# Reading the interface between a minibinder and a DUF2794 protein

The target is a DUF2794 domain-containing protein from Futiania mangrovii, possibly just one domain of it. Its site combines a strand, whose backbone can pair with another strand, and a neighbouring helix bearing hydrophobic side chains and arginines.

Target sequence: MEESTPIPFLARAAAAAPAAARQAPPPITSFDRRELAQILRIYGQMVAAGEWRDYAIDCLSDRAVFSVFRRTSETPLYRIVKEPRFARRQGAFAVMTGTGHMLKRGRELAGVLKVLERKALKVLDGAD

Starting binder, 82 residues: SEPRLFRLRPFFGISEDSPDGDELFVTFYFETRSGPRIIEIEIPVFSPEEFAEADGSEAFQDALEEIVDEHIELFQEYLRSQ

The two are predicted to dock like this:
Amino acid sequence: MEESTPIPFLARAAAAAPAAARQAPPPITSFDRRELAQILRIYGQMVAAGEWRDYAIDCLSDRAVFSVFRRTSETPLYRIVKEPRFARRQGAFAVMTGTGHMLKRGRELAGVLKVLERKALKVLDGAD
Amino acid sequence: SEPRLFRLRPFFGISEDSPDGDELFVTFYFETRSGPRIIEIEIPVFSPEEFAEADGSEAFQDALEEIVDEHIELFQEYLRSQ
């Protein structure tokens, strides 16, 4: 008897639309697949050149951090940071030195990583 | 009680006597609340110059995608363990 109640098509479509429009960040910040691929491409170049040997990824509630090390030391050479709370300001992505100096920040990871890409190109060309 | 921190610390090494010569390989080591986990992936051999020129090659892109997939799987496994 209650099974005869039809479900309006418009109501089902409207119910599905809100889920697609609400892409809230997760409670833990991480690099997505495209972001990891961009970072790991540069990392692999520097490992092959013998300049970098280790990295760590930390996923926190408010940021993700990719730390790059010359050796298995506790002091990173560089940090690549994703901070979503800055996405609408100077941008969510930054590259910092191990001493905490910001080398570049921006809204597009690829643009921010260019500071490291130039270093990778020099290493491969200079054979240092 | 402790912060829920996902940390992945892979080690890159060069195989001495790989069938394809010296290769880059990746050993993933990550720490969880239940203990460390280790996964090994072998990637194609590249010299520094070949690595730079291979950046656009299909073989390099395939190896890169495999490494990225392992990072994503490890992170997903961590999320499930919370």
């Amino acid at each position: 008897m209650e099974e005869s109640t039809p479900i309006p098509f418009l109501a089902r479509a409207a119910a599905a639309a809100p889920a697609a429009a609400r892409q809230a960040p997760p409670p833990i910040t991480s690099f997505d697949r495209r972001e990891l691929a961009q970072i790991l491409r540069i990392y692999g170049q520097m490992v092959a050149a013998g300049e970098w040997r280790d990295y760590a990824i930390d996923c926190l509630s408010d940021r993700a951090v990719f730390s790059v090390f010359r050796r298995t030391s506790e002091t990173p050479l560089y940090r690549i940071v994703k901070e979503p709370r800055f996405a609408r300001r100077q941008g969510a992505f930054a590259v910092m030195t191990g001493t905490g100096h910001m080398l570049k920040r921006g809204r597009e990871l690829a643009g921010v990583l260019k500071v490291l890409e130039r270093k990778a190109l020099k290493v491969l060309d200079g054979a240092d | 009680s402790e912060p829920r921190l996902f940390r992945l610390r892979p080690f890159f090494g060069i195989s001495e006597d790989s069938p394809d010569g010296d290769e880059l390989f990746v050993t993933f080591y990550f720490e969880t609340r239940s203990g460390p986990r280790i996964i090994e992936i072998e990637i194609p051999v590249f010299s520094p110059e070949e690595f730079a020129e291979a950046d656009g090659s299909e073989a390099f892109q395939d190896a890169l995608e495999e490494i990225v997939d392992e990072h994503i799987e490890l992170f997903q496994e961590y999320l499930r363990s919370q």

All structures and binding effects here, however plausible, are computed predictions rather than measurements.

The binder's first strand initially runs along target residues Asp54 to Leu60. Its first helix meets the target helix around Gly44 and Ala48, while its second lies across target Arg33 to Arg41 and reaches the target strand.

Each mutant is made from the parent, the best design so far, and its changes are dropped unless it improves on that parent. Changed residues always belong to the binder.

## Mutant 1

When Arg9Gln, Phe12Leu and Ala52Arg enter the parent, predicted binding weakens. Glutamine cannot keep Arg9's salt bridge to target Asp54, and leucine offers less surface than Phe12 to target Tyr43, Val47 and Tyr55. Ala52 has no consistent partner. The mutant cannot be placed reliably on the target, so here and in similar cases, explanations are inferences from the parent.

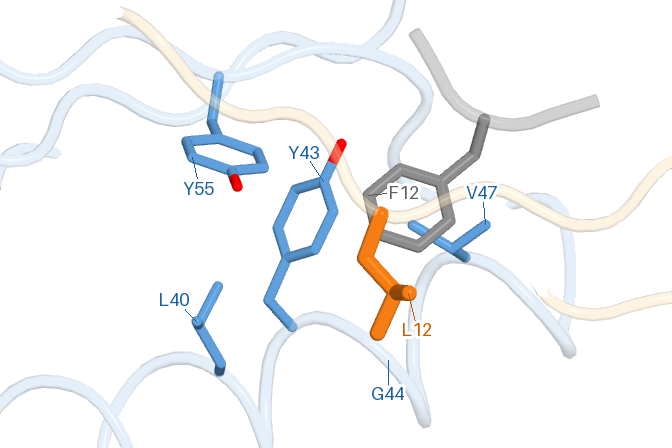
Phe12Leu overlaid on the parent's pose near target Tyr43, Val47 and Tyr55, with the old side chain gray, the new one orange and target residues blue. These views use one predicted model apiece and draw its polar contacts as dashes; a bond that most other predictions lack is treated as absent in the text.

## Mutant 2

With Leu8Met and Ile67Glu, modelled engagement of the target wanes. Leu8 pairs with target Ile57 through the backbone, which methionine could also do. Ile67 only grazes target Leu40, but glutamate may bring an unwelcome charge to that hydrophobic spot.

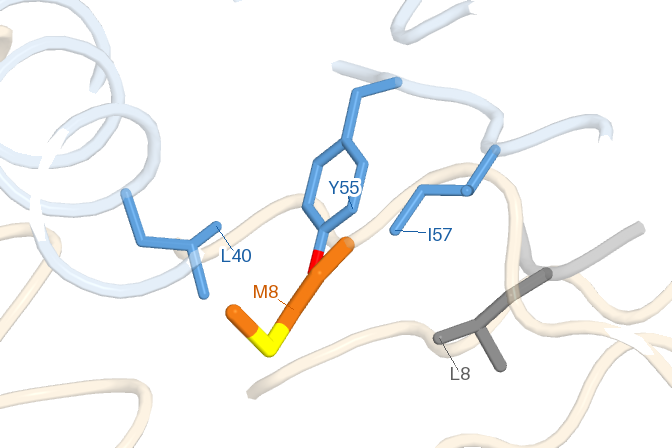
Leu8Met on the parent's pose, near target Leu40, Tyr55 and Ile57.

## Mutant 3

For Phe6Met, Phe51Tyr and His71Phe, the prediction is a decrease in binding. In the parent, Phe6 covers target Cys59, Phe51 rests on target Gly44, Gln45 and Ala48, and His71 hydrogen-bonds to target Tyr55. Phenylalanine cannot make that bond, though altered packing at the other positions could matter as much.

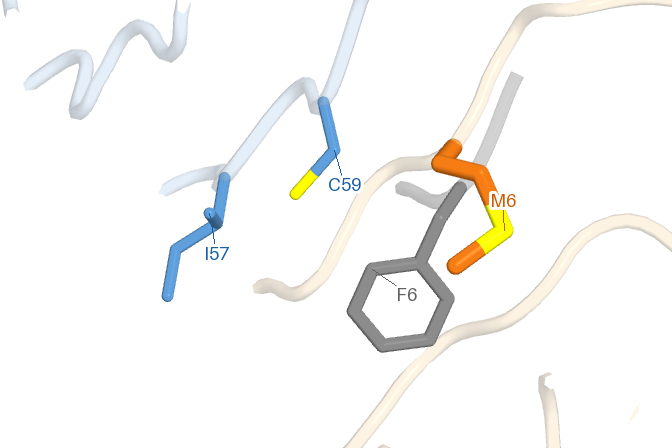
Phe6Met overlaid beside target Ile57 and Cys59.

## Mutant 4

With Pro48Leu, Val68Glu and His71Phe, we'd expect weaker binding than the parent's. Pro48 touches target Ala49, and Val68 nestles against target Arg33, Leu36 and Ala37. Glutamate might pair with the arginine, but burying its charge beside leucine is probably costly. His71's hydrogen bond is also forfeited.

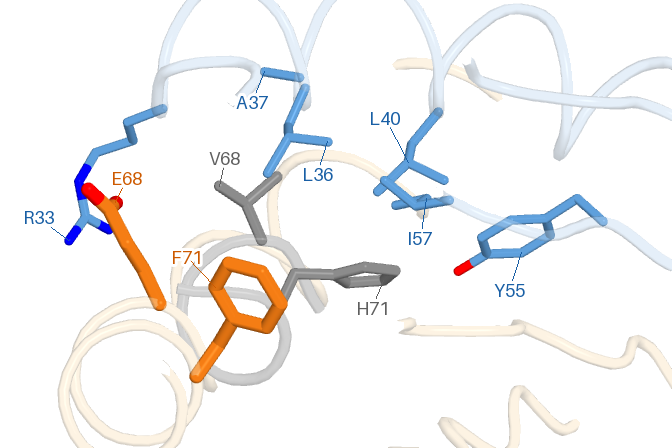
His71Phe and Val68Glu overlaid near target Arg33, Leu36 and Tyr55.

## Mutant 5

The Phe60Leu, Phe75Tyr mutant's predicted affinity sinks below the parent's. Both positions lie in the binder's second helix. Phe75 sits against target Ile28, Ser30 and Cys59, where an added hydroxyl may fit poorly. Phe60 makes no lasting contact, so the interface doesn't explain any part it plays.

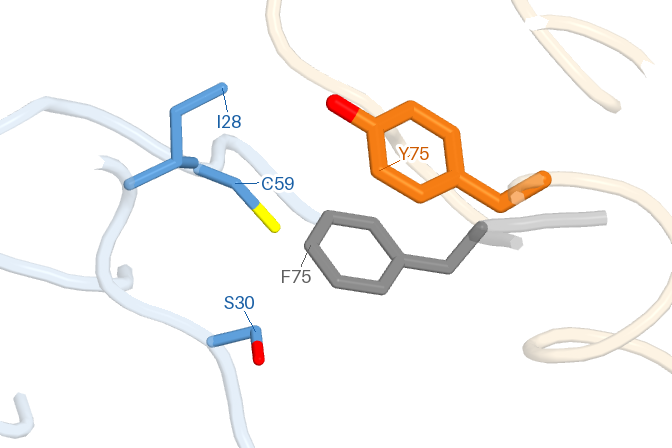
Phe75Tyr overlaid near target Ile28, Ser30 and Cys59.

## Mutant 6

Introducing Phe12Trp and Gln61Glu weakens computed binding. Gln61 hydrogen-bonds to target Arg41, so glutamate could in principle form a salt bridge, but no dependable pose shows one. Tryptophan may be too large for Phe12's place beside target Tyr43 and Val47.

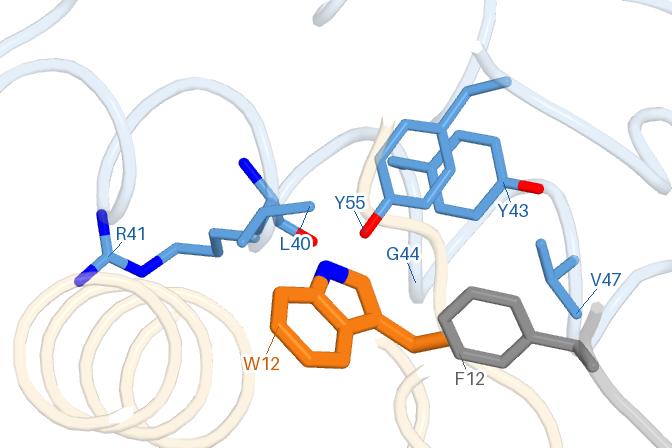
Phe12Trp overlaid among target Tyr43, Val47 and Tyr55.

## Mutant 7

With Leu8Ala, Arg37Glu and Val68Glu, predicted engagement fades. Glutamate again replaces the valine against target Leu36. Alanine favors strands less than leucine and may loosen the pairing with target Ile57. Arg37, on the binder's third strand, has no regular target contact.

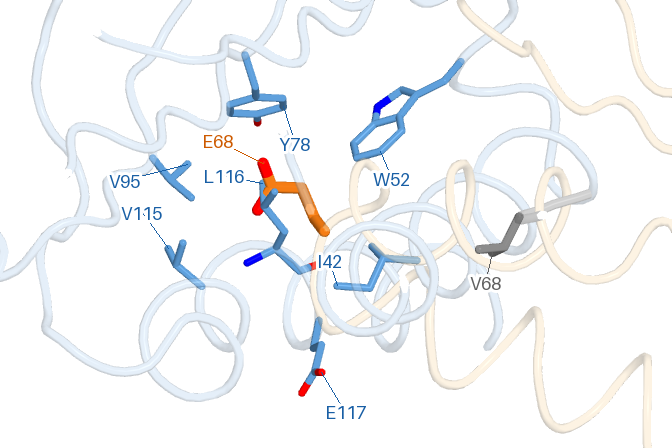
Val68Glu on the parent's pose, with target Ile42, Trp52 and Tyr78 among the residues drawn.

## Mutant 8

The computed effect of Leu8Val, Phe12Leu and Phe51Leu is reduced binding. All three stay hydrophobic but shrink. Valine suits a strand and could still pair with target Ile57, while losing two rings plausibly thins the packing around target Val47 and Ala48.

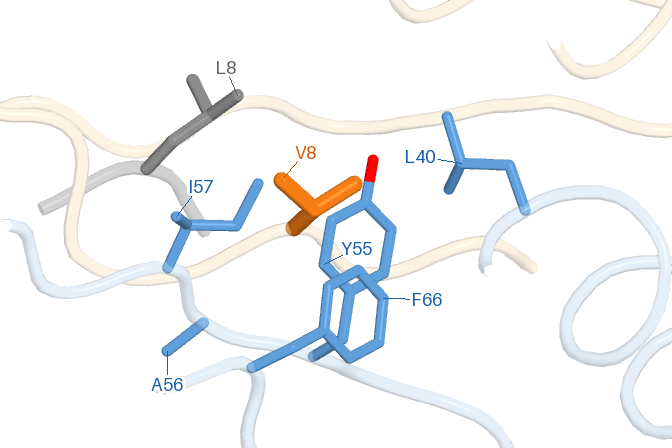
Leu8Val overlaid near target Leu40, Tyr55 and Ile57.

## Mutant 9

For Phe12Val with Leu64Trp, we'd expect binding to fall short of the parent's. Valine probably cannot span target Tyr43, Val47 and Tyr55 as Phe12 does. Leu64 already lies against target Leu40 and Arg41, so tryptophan may crowd the two helices.

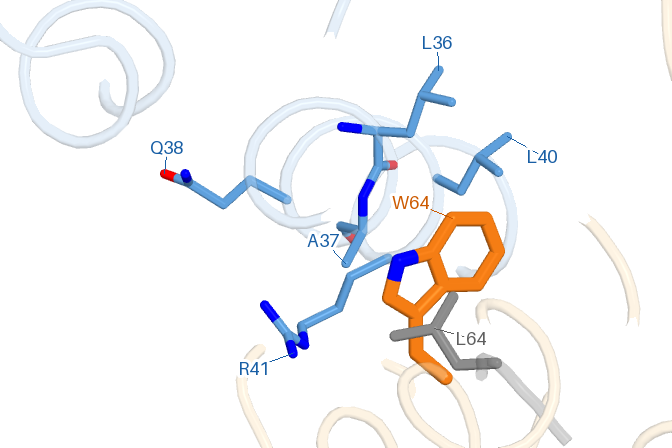
Leu64Trp overlaid against target Ala37, Leu40 and Arg41.

## Mutant 10

With Pro48Leu, Val68Arg and His71Phe, modelled affinity drops below the parent's. This is mutant 4 with the opposite charge at binder position 68, where arginine could repel target Arg33. Neither charge succeeds in this combination, although the two shared changes could account for both results.

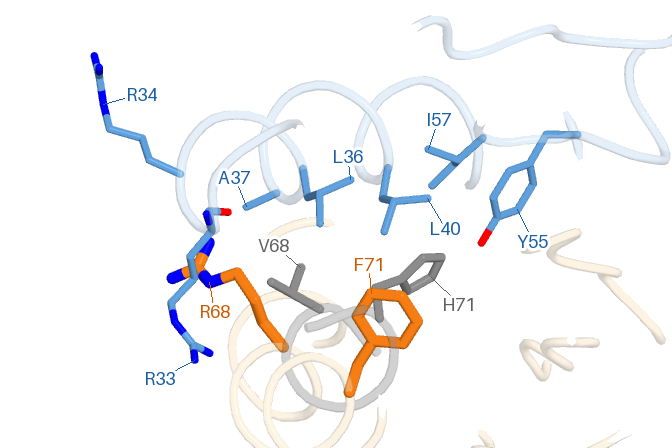
Val68Arg and His71Phe overlaid near target Arg33, Leu36 and Tyr55.

## Mutant 11

When Leu5Met, Arg9Trp and Phe12Tyr are introduced, binding is predicted to weaken. All lie on the binder's first strand, where Leu5 leans on target Asp58 and Leu60. Tryptophan removes the charge that pairs with target Asp54, a plausible cost, though the two milder changes may contribute.

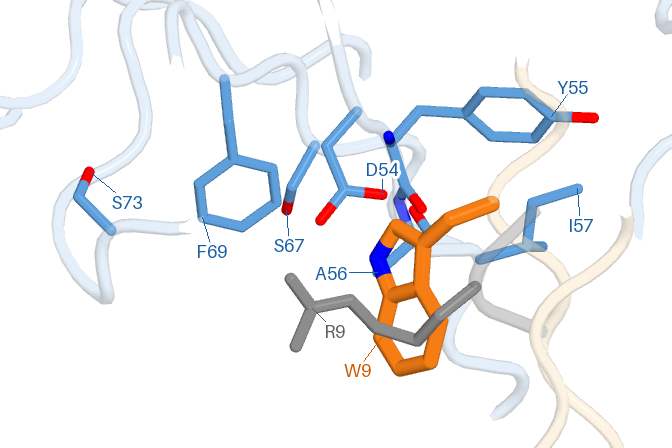
Arg9Trp overlaid beside target Asp54, Tyr55 and Ala56.

## Mutant 12

Engagement by the Leu5Trp, Pro10Tyr mutant declines in the prediction. Pro10 fits against target Tyr55, and Leu5 against target Asp58 and Leu60. Large rings at both ends of this stretch may hold the paired strands apart.

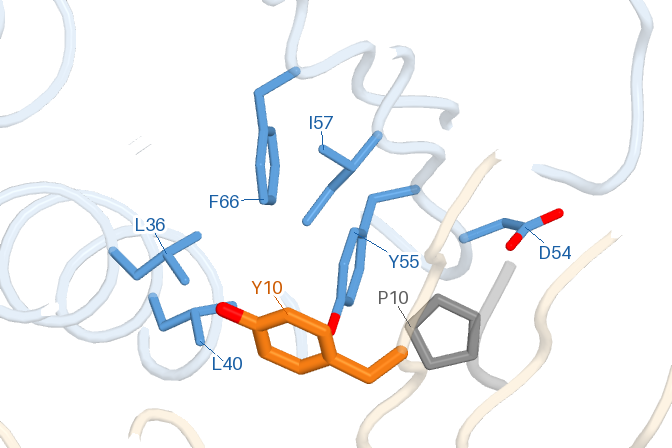
Pro10Tyr overlaid near target Leu40, Asp54 and Tyr55.

## Mutant 13

For Leu5Arg and His71Tyr, computed binding decreases. Arginine might attract target Asp58, but could sacrifice leucine's fit with target Leu60. Tyrosine is longer than histidine and may not reproduce its hydrogen bond to target Tyr55.

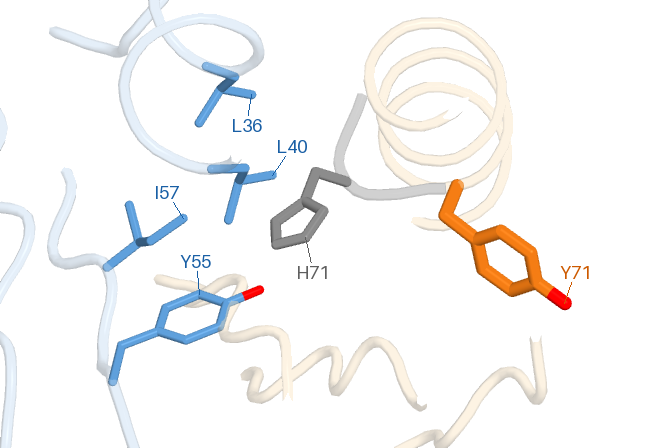
His71Tyr overlaid near target Leu36, Tyr55 and Ile57.

## Mutant 14

With Pro48Leu and Val68Arg, we'd expect weaker binding. This is mutant 10 with His71 intact, so these two changes suffice for a loss. Either disturbed packing at target Ala49 or a positive charge beside target Arg33 could be responsible.

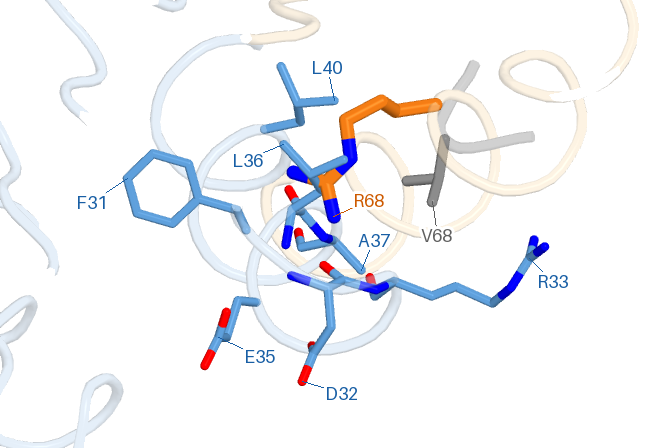
Val68Arg overlaid against target Arg33, Leu36 and Ala37.

## Mutant 15

The Pro10Gly, Phe11Leu mutant's predicted affinity rises above that of the parent, until now the starting design. Where Pro10 simply rests on target Tyr55, Gly10 forms a backbone hydrogen bond with it. Leu11 settles against target Asp54, which Phe11 only brushes.

Proline lacks a backbone NH, so replacing it plausibly extends the strand pairing. The tyrosine in mutant 12 also has an NH, but its bulk or the accompanying Leu5Trp may cancel the benefit. Neither change is tested alone, and both carry forward in the new parent.

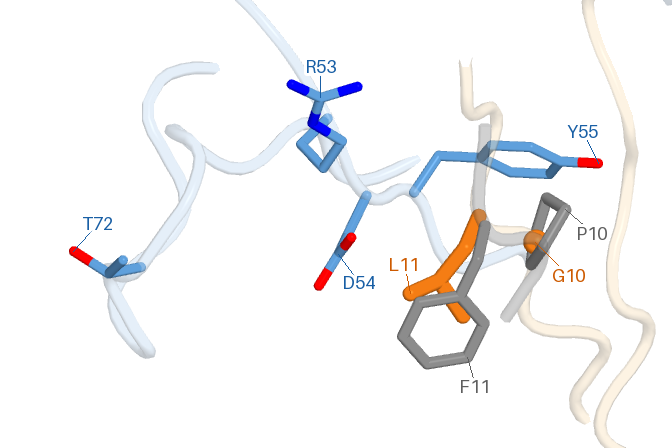
Pro10Gly and Phe11Leu beside target Arg53, Asp54, Tyr55 and Thr72.

## Mutant 16

Adding Val68Arg, His71Phe and Ile72Phe to this parent weakens predicted binding. Arg68 lies along the target helix, but its charge comes close to target Arg33. Phe71 trades the hydrogen bond to target Tyr55 for packing against target Leu36, Ile57 and Cys59. Phe72 keeps isoleucine's contacts with target Arg33 and Leu36 and adds Phe31 and Asp32.

Elsewhere, binder Glu2 loses a salt bridge to target Arg63, and binder Phe51 leaves target Gly44 and Gln45. Repulsion and lost contacts may outweigh the new packing.

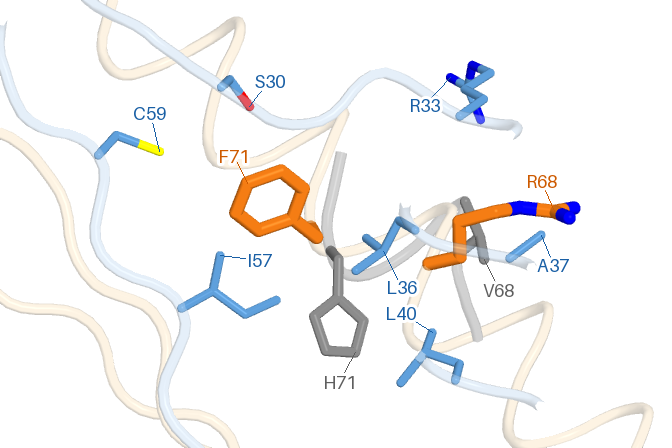
Val68Arg and His71Phe with target Arg33, Leu36, Ile57 and Cys59.

## Mutant 17

With Leu8Glu, Val26Ile and His71Tyr, modelled engagement falls sharply, leaving no trustworthy pose. In this parent Leu8 both pairs with target Ile57 and packs against it, so glutamate probably buries a charge there. Tyrosine may disrupt His71's bond to target Tyr55, a residue that Val26 scarcely reaches.

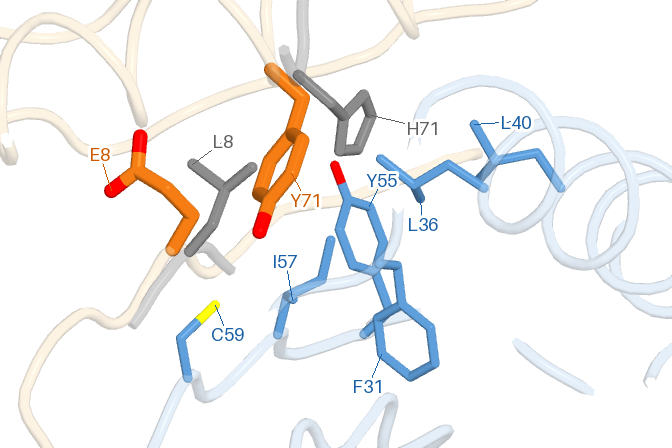
His71Tyr and Leu8Glu near target Leu36, Leu40, Tyr55 and Ile57.

## Mutant 18

For Arg4Val, Ile38Pro and Ile72Phe, the prediction is an increase in binding. Val4, in a loop, gives up a salt bridge to target Asp58 but still touches it and adds target Leu60. Phe72 extends isoleucine's contacts with target Arg33 and Leu36 to Asp32. Binder position 38 has no stable contact before or after, so its role is unexplained.

Binder Phe12 gains a backbone hydrogen bond to target Asp54, and binder His71 gains packing with target Leu36 and Ile57. Binder Glu2, Phe12 and Phe51 lose contacts with target Arg63, Tyr43 and Gly44, respectively. Broader packing at positions 4 and 72 may help, but Ile72Phe also appears in mutant 16, and no single change can take the credit. All three carry forward.

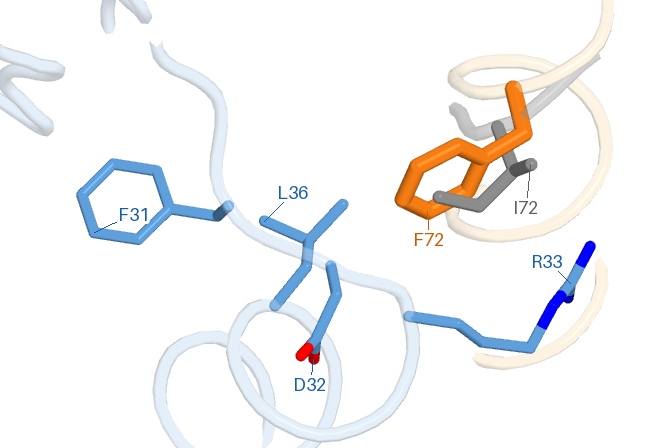
Ile72Phe against target Phe31, Asp32, Arg33 and Leu36.

## Mutant 19

With Val68Tyr and His71Ile, we'd expect far weaker binding than the parent's. No reliable pose emerges. Tyrosine may overfill Val68's space against target Arg33 and Leu36, while branched isoleucine may fit target Leu36 and Ile57 less well than histidine's flat ring.

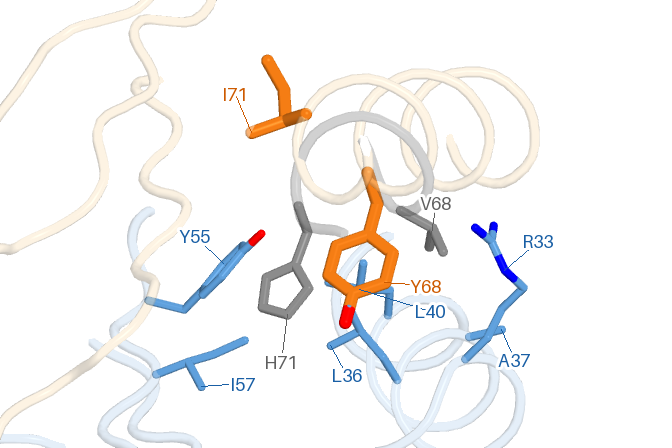
Val68Tyr and His71Ile overlaid near target Arg33, Leu36 and Ile57.

## What the target wants from a binder

The best design is mutant 18, carrying Arg4Val, Pro10Gly, Phe11Leu, Ile38Pro and Ile72Phe. It is predicted to bind far better than the starting design, with moderate confidence in its modelled interface.

Final sequence: SEPVLFRLRGLFGISEDSPDGDELFVTFYFETRSGPRPIEIEIPVFSPEEFAEADGSEAFQDALEEIVDEHFELFQEYLRSQ

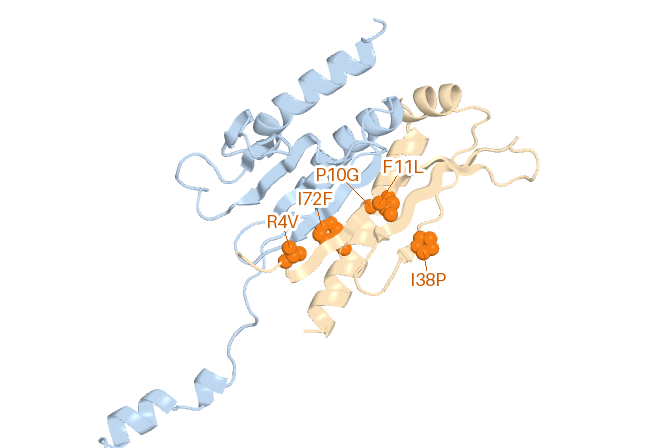
The final complex, with the target pale blue, the binder pale orange and side chains that differ from the start as orange spheres.

The predictions favor a binder strand paired with the target's: binder Leu5 and Phe6 with target Cys59, Leu8 with target Ile57, and Gly10 with target Tyr55. Position 10 seems to suit a small residue with a free backbone NH. Around this pairing, binder Val4 and Leu11 add packing, Phe12 covers target Val47 and Arg53, and Arg7 forms a salt bridge with target Asp58.

On the binder's second helix, they favor compact, nonpolar Val68, histidine at 71 and phenylalanine at 72, all around target Leu36. Binder Asp69 complements target Arg33, and Phe75 covers target Ile28 and Ser30.

They disfavor charge or bulk at binder position 68, charge at 8, and replacements for Leu5, Leu8, Phe12 or His71 generally. Because every mutant combines changes, these are recurring patterns rather than isolated effects.